# A minibinder for a Rothia RusA family endodeoxyribonuclease

The target is a RusA family crossover junction endodeoxyribonuclease from Rothia.

Target sequence: MQEVSFFVPGVPVPQGSKNAGVRNGRAFMYEANKKHKPWRKKIQDAAEQYRGAFAGETPVHIEETYVFERPPSVKPSKRPHMCVKPDLDKLERSTGDSVSAAKVWQDDSRVVSRFSQKLYEDETHLPLGAHITIREVTE

Starting binder: QSKRDKRLAKRLLKFVDKKLKEGAEKGEEAKAVEKIVERVRPFRDNPEVLRKFNQLMVENQYYRYMPRIARALLQ

Structure prediction before any mutation:
């Protein structure tokens, strides 16, 4: 049974906007974001170490936990869950495309099951980014 | 304080190391993860210890256990 797990640090943002990031920041946050690749490329780069891990028609299960910073104006008592963009299904699509581009599996049709969630950091204190596990389905 | 939180986080990581080793030797990974969750649960309301613990988990490449523990603590 094959399983891989990895962590992609960062803040998911639309392509191009990472270089102009505005979260609580001006030049300071903006300067940090100038070195960030587009989110899809960051996932792809992290996944490339597992190129070929699930060859051919191997069926896989993927789990994705996306951790976002809670804006100071969004209080846990009023909004405990992340009911804002980006949409979870669009995060899943981006991850699937990035893993496919990394050749970790033949294509995303091999994904036979999936579990995903969006969390604010204060819910679990996991590091910001994406926590990804892919494993072979043997049953 | 920061020094105490770091010490507590290191103790948690040491427990993780021990239980995962024991679980691998006995083929009981799920049971090992359950013991880890119960050991971490008292720190659920201590964000600084948990953040330091999770950073240590990243440094030790325990990626596959991190979201499992986190999900269990949410319950």
């Amino acid at each position: 049974m094959q399983e891989v797990s990895f962590f992609v640090p960062g803040v998911p943002v639309p392509q191009g906007s990472k270089n102009a990031g505005v979260r609580n920041g001006r030049a300071f946050m903006y300067e940090a974001n100038k070195k960030h690749k587009p989110w899809r490329k960051k996932i792809q780069d992290a996944a490339e170490q597992y190129r070929g891990a699930f060859a051919g028609e191997t069926p896989v299960h993927i789990e994705e936990t996306y951790v976002f910073e809670r804006p100071p104006s969004v209080k846990p008592s009023k909004r405990p869950h992340m009911c804002v963009k980006p949409d979870l299904d669009k995060l899943e699509r981006s991850t699937g495309d990035s893993v496919s581009a990394a050749k970790v599996w033949q294509d995303d049709s091999r994904v036979v099951s999936r579990f995903s969630q969006k969390l604010y950091e204060d819910e679990t204190h996991l590091p910001l980014g994406a926590h990804i596990t892919i494993r072979e389905v043997t049953e | 304080q920061s020094k105490r939180d770091k010490r507590l986080a290191k103790r948690l990581l040491k427990f993780v190391d021990k239980k995962l080793k024991e679980g691998a030797e006995k083929g009981e990974e799920a049971k090992a993860v359950e013991k880890i969750v119960e050991r971490v649960r008292p720190f659920r309301d201590n964000p600084e210890v948990l953040r330091k613990f999770n950073q240590l988990m990243v440094e030790n490449q325990y990626y596959r256990y991190m979201p499992r523990i986190a999900r269990a603590l949410l319950q």

Every structure and outcome here reflects how a predictive model sees the interface, and none comes from an experiment.

## Around target H125 and L126

The starting binder is the initial reference. The first mutant changes R to S at position 51 and P to S at position 67. In helix 3, binder R51 forms a salt bridge with target E121 and rests on H125, while P67 in helix 4 only grazes target T65, L126 and H131. Of the two designs, the reference is by far the better predicted binder. The mutant has no reliable placement. Serine cannot replace arginine's charge or reach, which may matter, but neither substitution is tested alone.

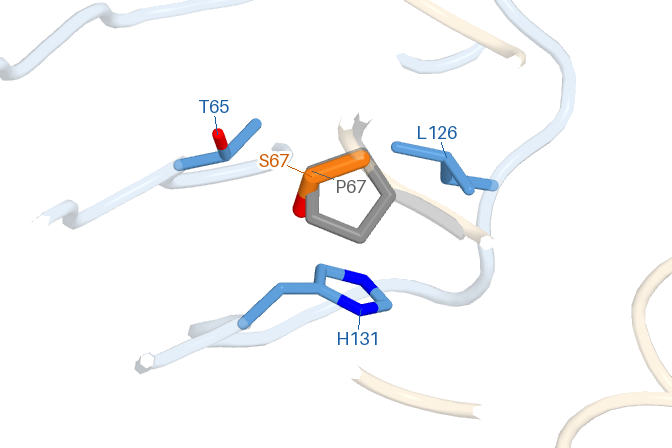
P to S at position 67, overlaid on the reference pose near target T65, L126 and H131, with the old side chain gray, the new one orange and target residues blue. Each close-up shows one of several predicted models, with close polar atoms joined by dashes; some don't hold up in repeat predictions, and the text doesn't count them.

The next mutant combines P to L at position 47, R to L at position 51 and R to H at position 64. Binder P47 and R51 both lean on target H125, and R51 and R64 pair with target E121 and E3, respectively. Predicted affinity sinks far below the reference, and the model finds no convincing complex. Giving up both charge pairs is a plausible cause, though the proline may matter too.

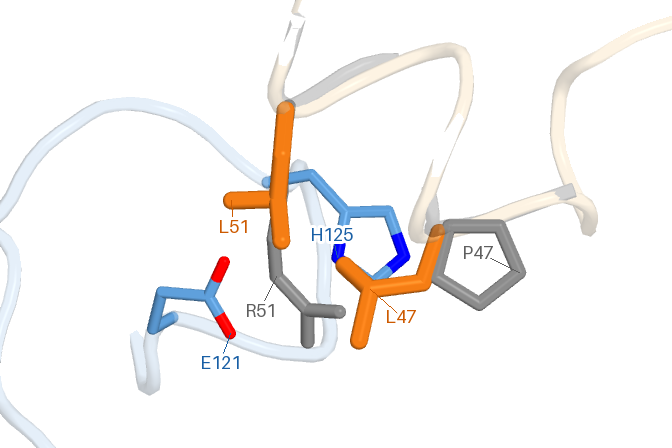
P to L at position 47 and R to L at position 51, overlaid on the reference pose beside target E121 and H125.

A single substitution, P to I at position 67, replaces the light contact with target T65, L126 and H131. Under this mutant, interaction with the target is predicted to be disfavoured. Its placement is uncertain, so there are no dependable contacts to explain the loss.

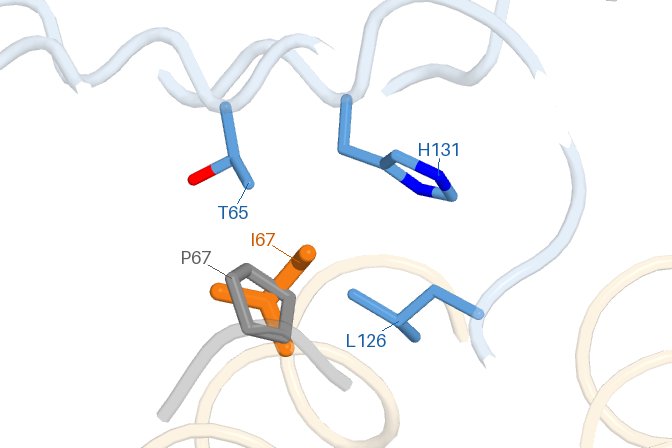
P to I at position 67, with target T65, L126 and H131.

## The target strand from E3 to F7

P to S at position 47, R to Y at position 51 and Y to Q at position 63 come together. The first two original residues touch target H125, R51 also pairs with E121, and binder Y63 lies across target S5, F6 and F7. The model says this set greatly weakens the interface. No credible binding mode remains, perhaps because two separate patches are disturbed at once.

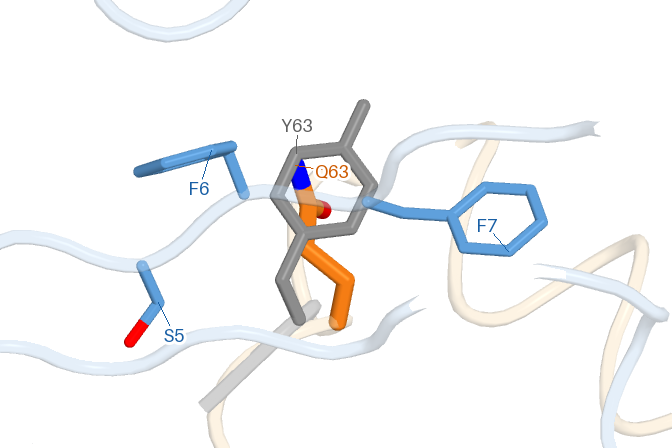
Y to Q at position 63, overlaid on the reference pose at target S5, F6 and F7.

Another mutant carries L to D at position 50, Y to W at position 63 and L to F at position 74. In the reference, these sites touch target H125, the S5 to F7 stretch, and E123 and T124, respectively. According to the prediction, it binds much worse than the reference. The model cannot place it firmly. A charge at a packing site could be costly, as could the larger rings.

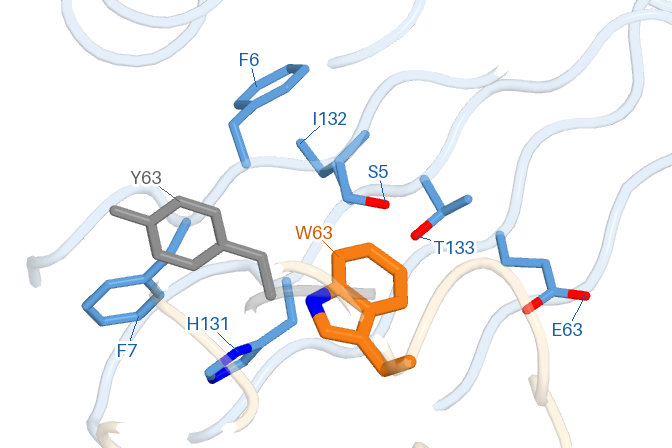
Y to W at position 63, overlaid on the reference pose near target S5, F6, F7, E63 and H131.

Y to H at position 63 alone changes the ring lying on target S5, F6 and F7. With this modification, predicted affinity rises, and the mutant becomes the reference. Binder H63 keeps contact with S5 and F6 but lets go of F7. A ring shorter than tyrosine's side chain may sit more comfortably against the strand, though the contacts themselves show no gain.

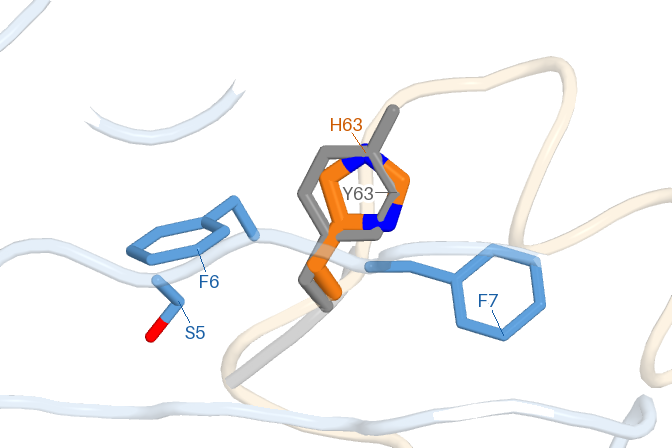
Y to H at position 63, with target S5, F6 and F7.

L to D at position 50 is now paired with H to N at position 63, altering the contacts with target H125 and with S5 and F6. Of the two designs, the reference is predicted to bind far better. The mutant finds no settled position. Asparagine preserves some of histidine's polarity but lacks its ring, and aspartate removes a hydrophobic contact, so either could be responsible.

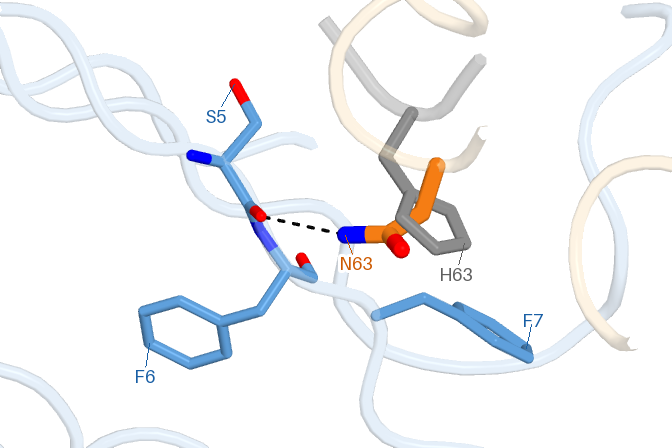
H to N at position 63, with target S5, F6 and F7.

H to F at position 63 comes with R to K at position 64. Binder H63 touches target S5 and F6, and R64 pairs with target E3. Predicted affinity stays about level with the reference, which is kept. Binder F63 adds contact with F7, K64 preserves the salt bridge, and P67 now rests on target H131. A compact ring beside a positive charge seems acceptable in either form, although opposing effects could cancel.

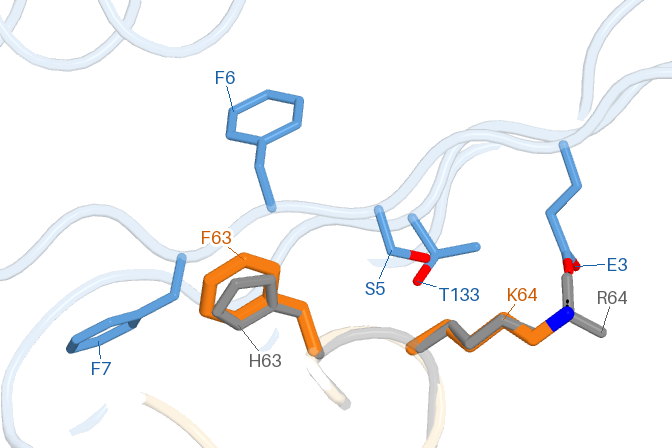
H to F at position 63 and R to K at position 64, with target E3, S5, F6 and F7.

## Helix 4 and the target segment from Q117 to H131

L to R at position 74 replaces a leucine that lies against target E123 and T124. Interaction with the target is predicted to be essentially unaffected, and the reference stays. The arginine forms a hydrogen bond with target Q117 and a salt bridge with E123. These may simply offset the lost packing, since exposed polar contacts compete with water.

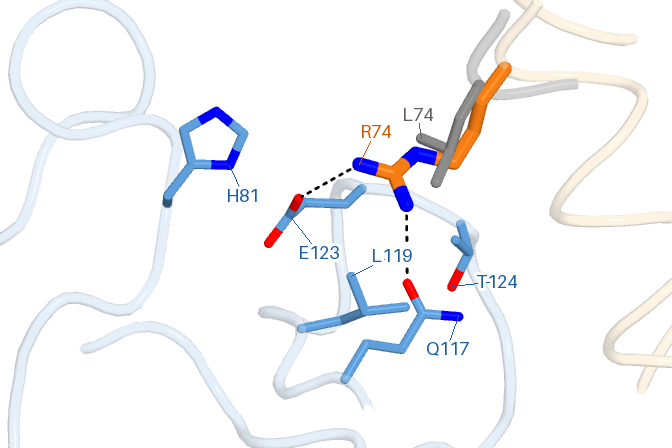
L to R at position 74, with target Q117, L119, E123 and T124.

L to S at position 50 and P to Q at position 67 replace a contact with target H125 and a faint one with T65. The model says the pair severely weakens the interface, and it offers no trustworthy arrangement. Serine would cover less of H125 than leucine does, but the glutamine may share the blame.

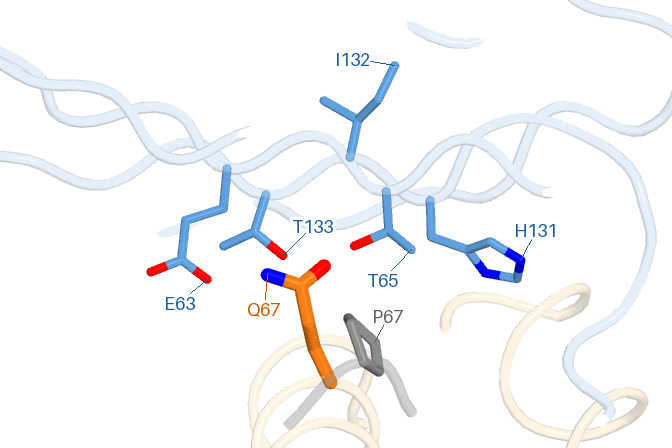
P to Q at position 67, overlaid on the reference pose near target E63, T65 and H131.

P to I at position 47 changes just one of the residues resting on target H125. According to the prediction, this mutant binds far worse than the reference. It cannot be docked with confidence. Isoleucine is also nonpolar, so the site probably depends on proline's shape or on its backbone constraint near the start of helix 3.

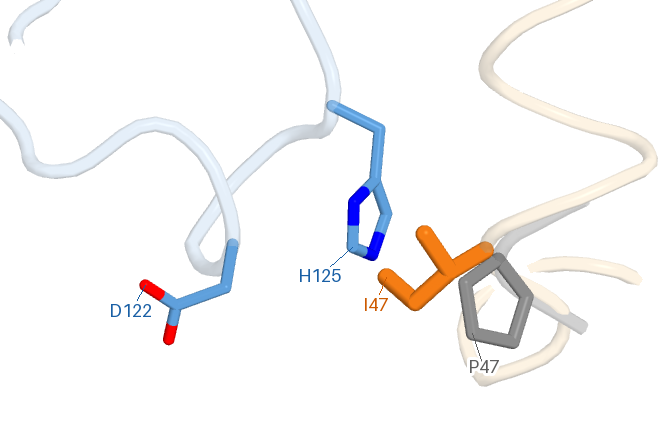
P to I at position 47, overlaid on the reference pose beside target D122 and H125.

P to L at position 67 enlarges a residue that only brushes target T65. With this modification, predicted affinity falls. Binder L67 nevertheless reaches target H131, and binder H63 picks up target F7. The added contacts do not account for the decline.

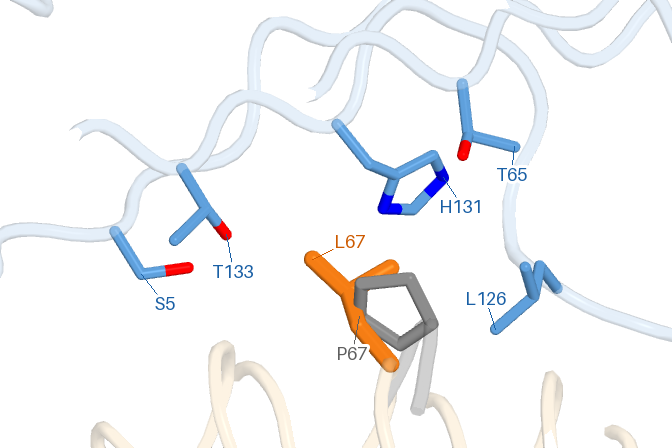
P to L at position 67, with target S5, T65, L126, H131 and T133.

R to K at position 64 is combined with L to Q at position 74, changing the partner of target E3 and the residue on E123 and T124. Of the two designs, the mutant is the better predicted binder, and it becomes the reference. Binder K64 holds the salt bridge, while Q74 hydrogen-bonds to target Q117 and still lies against T124. Glutamine may suit this polar edge by doing both jobs, but its effect is not separated from the lysine's.

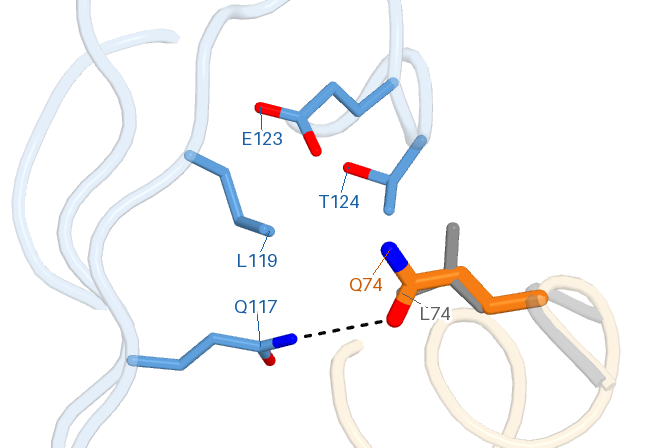
L to Q at position 74, with target Q117, L119, E123 and T124.

## The target loop from H125 to P127 and its surroundings

L to P at position 50 and M to F at position 66 replace the binder residues on target H125 and on L126 and P127. Predicted affinity sinks far below the reference, with no well-defined complex. A proline here could distort helix 3, and a rigid phenyl ring may fit the loop less well than flexible methionine.

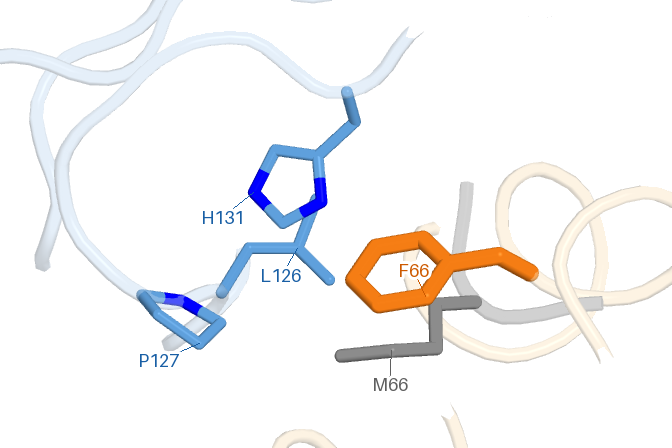
M to F at position 66, overlaid on the reference pose near target L126, P127 and H131.

The next mutant has V to I at position 58, Q to G at position 61 and P to I at position 67. Binder V58 touches target F7, Q61 sits in a loop without lasting target contact, and P67 skims T65, L126 and H131. Interaction with the target is predicted to be favoured, and this mutant becomes the reference.

Binder I58 spans target F7 and P127, I67 settles against L126 and H131, and G61 stays clear of the target. Binder H63 gains hydrogen bonds to target S5, H131 and the F6 backbone, while binder N54 loses its contact with L126. The isoleucines may fill the interface better, with glycine letting the loop adjust. None can be credited alone, and the earlier loss with I67 suggests that its value depends on the surrounding residues.

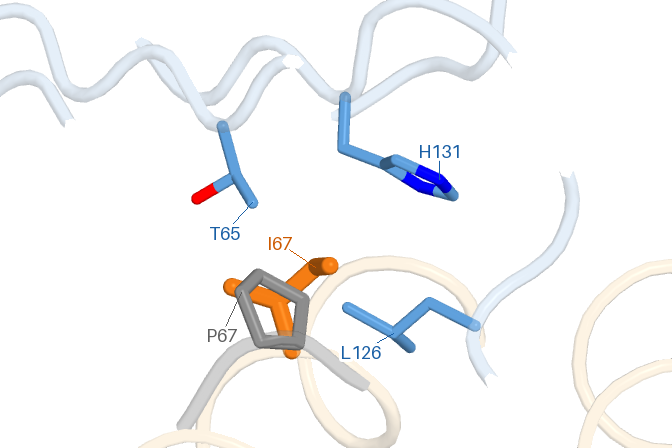
P to I at position 67, with target T65, L126 and H131.

Q to D at position 74 replaces the residue that bonds to target Q117 and touches T124. The model says this greatly weakens the interface. Aspartate stays against T124 and hydrogen-bonds to it and to H125, including the H125 backbone. Binder A70, L73 and the R44 backbone also meet H125, but P47 and R51 leave it, and the bridge to target E121 breaks. The binder appears to shift, perhaps because a short acidic side chain cannot reach Q117 and is unwelcome near target E123.

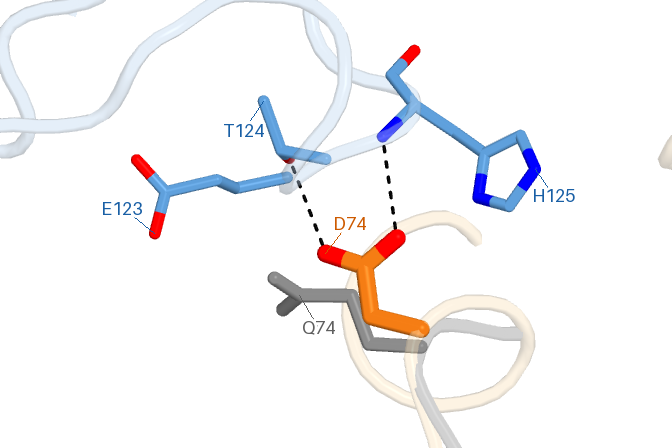
Q to D at position 74, with the reference binder overlaid on the new pose beside target E123, T124 and H125.

I to T at position 58, M to F at position 66 and R to F at position 71 are made together. Binder I58 and M66 cover target F7, L126 and P127, while R71 pairs with target E63 and lies on F115. According to the prediction, the mutant binds far worse than the reference. Its position on the target is unresolved. Reduced hydrophobic contact, crowding and the missing charge pair could each contribute.

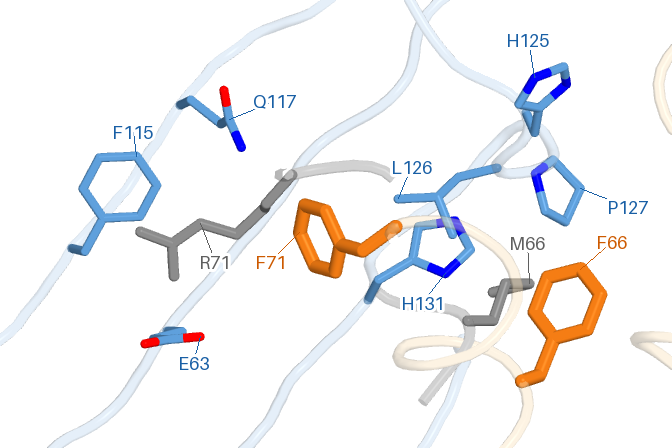
M to F at position 66 and R to F at position 71, with target E63, F115, Q117, L126 and P127.

## Helix 1

R to K at position 11 changes a residue with no persistent target contact. With this modification, predicted affinity holds roughly steady, and the reference is kept. Lysine makes no lasting contact either, which fits a conservative change outside the interface.

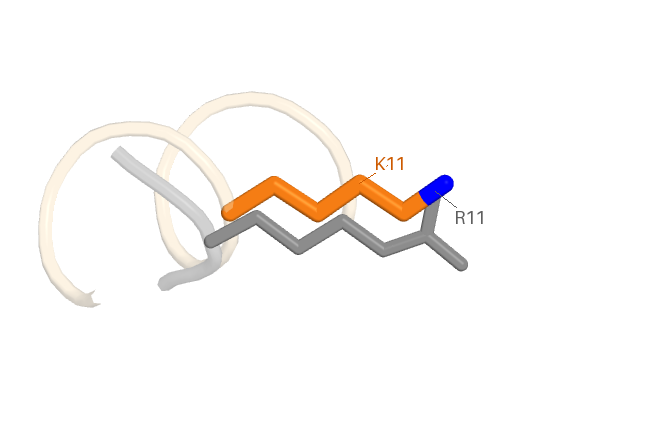
R to K at position 11, with no target residue near enough to show.

## What the target wants

The best design overall carries I58, G61, H63, K64, I67 and Q74. It is predicted to bind far better than the starting binder, and its interface is modelled with confidence.

Final binder: QSKRDKRLAKRLLKFVDKKLKEGAEKGEEAKAVEKIVERVRPFRDNPEVLRKFNQLMIENGYHKYMIRIARALQQ

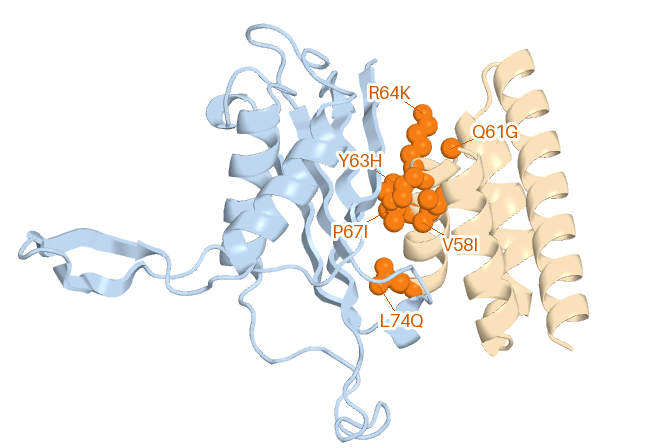
The final complex, with the target pale blue, the binder pale orange and side chains that differ from the start as orange spheres.

The predictions favor keeping binder P47, L50 and R51 around target H125, with N54 bonded to its backbone. Proline at position 47 has the most direct support, since positions 50 and 51 change only in combinations. Nonpolar I58, M66, I67 and A70 cover the patch formed by target F7, L126, P127 and H131, although I67 appears in an improved design only alongside I58 and G61.

At position 63, the predictions favor a compact ring, with histidine also offering hydrogen bonds to the target strand and H131. Positive side chains at binder positions 51, 64 and 71 meet target E121, E3 and E63, respectively. Position 74 appears to suit a longer polar side chain that reaches target Q117, such as glutamine.

The clearest things to avoid are isoleucine at position 47 and aspartate at position 74, and leucine at position 67 also fares worse when tried alone. Every combination that removes binder L50, R51, M66 or R71 is predicted to bind much worse, so those residues are best preserved.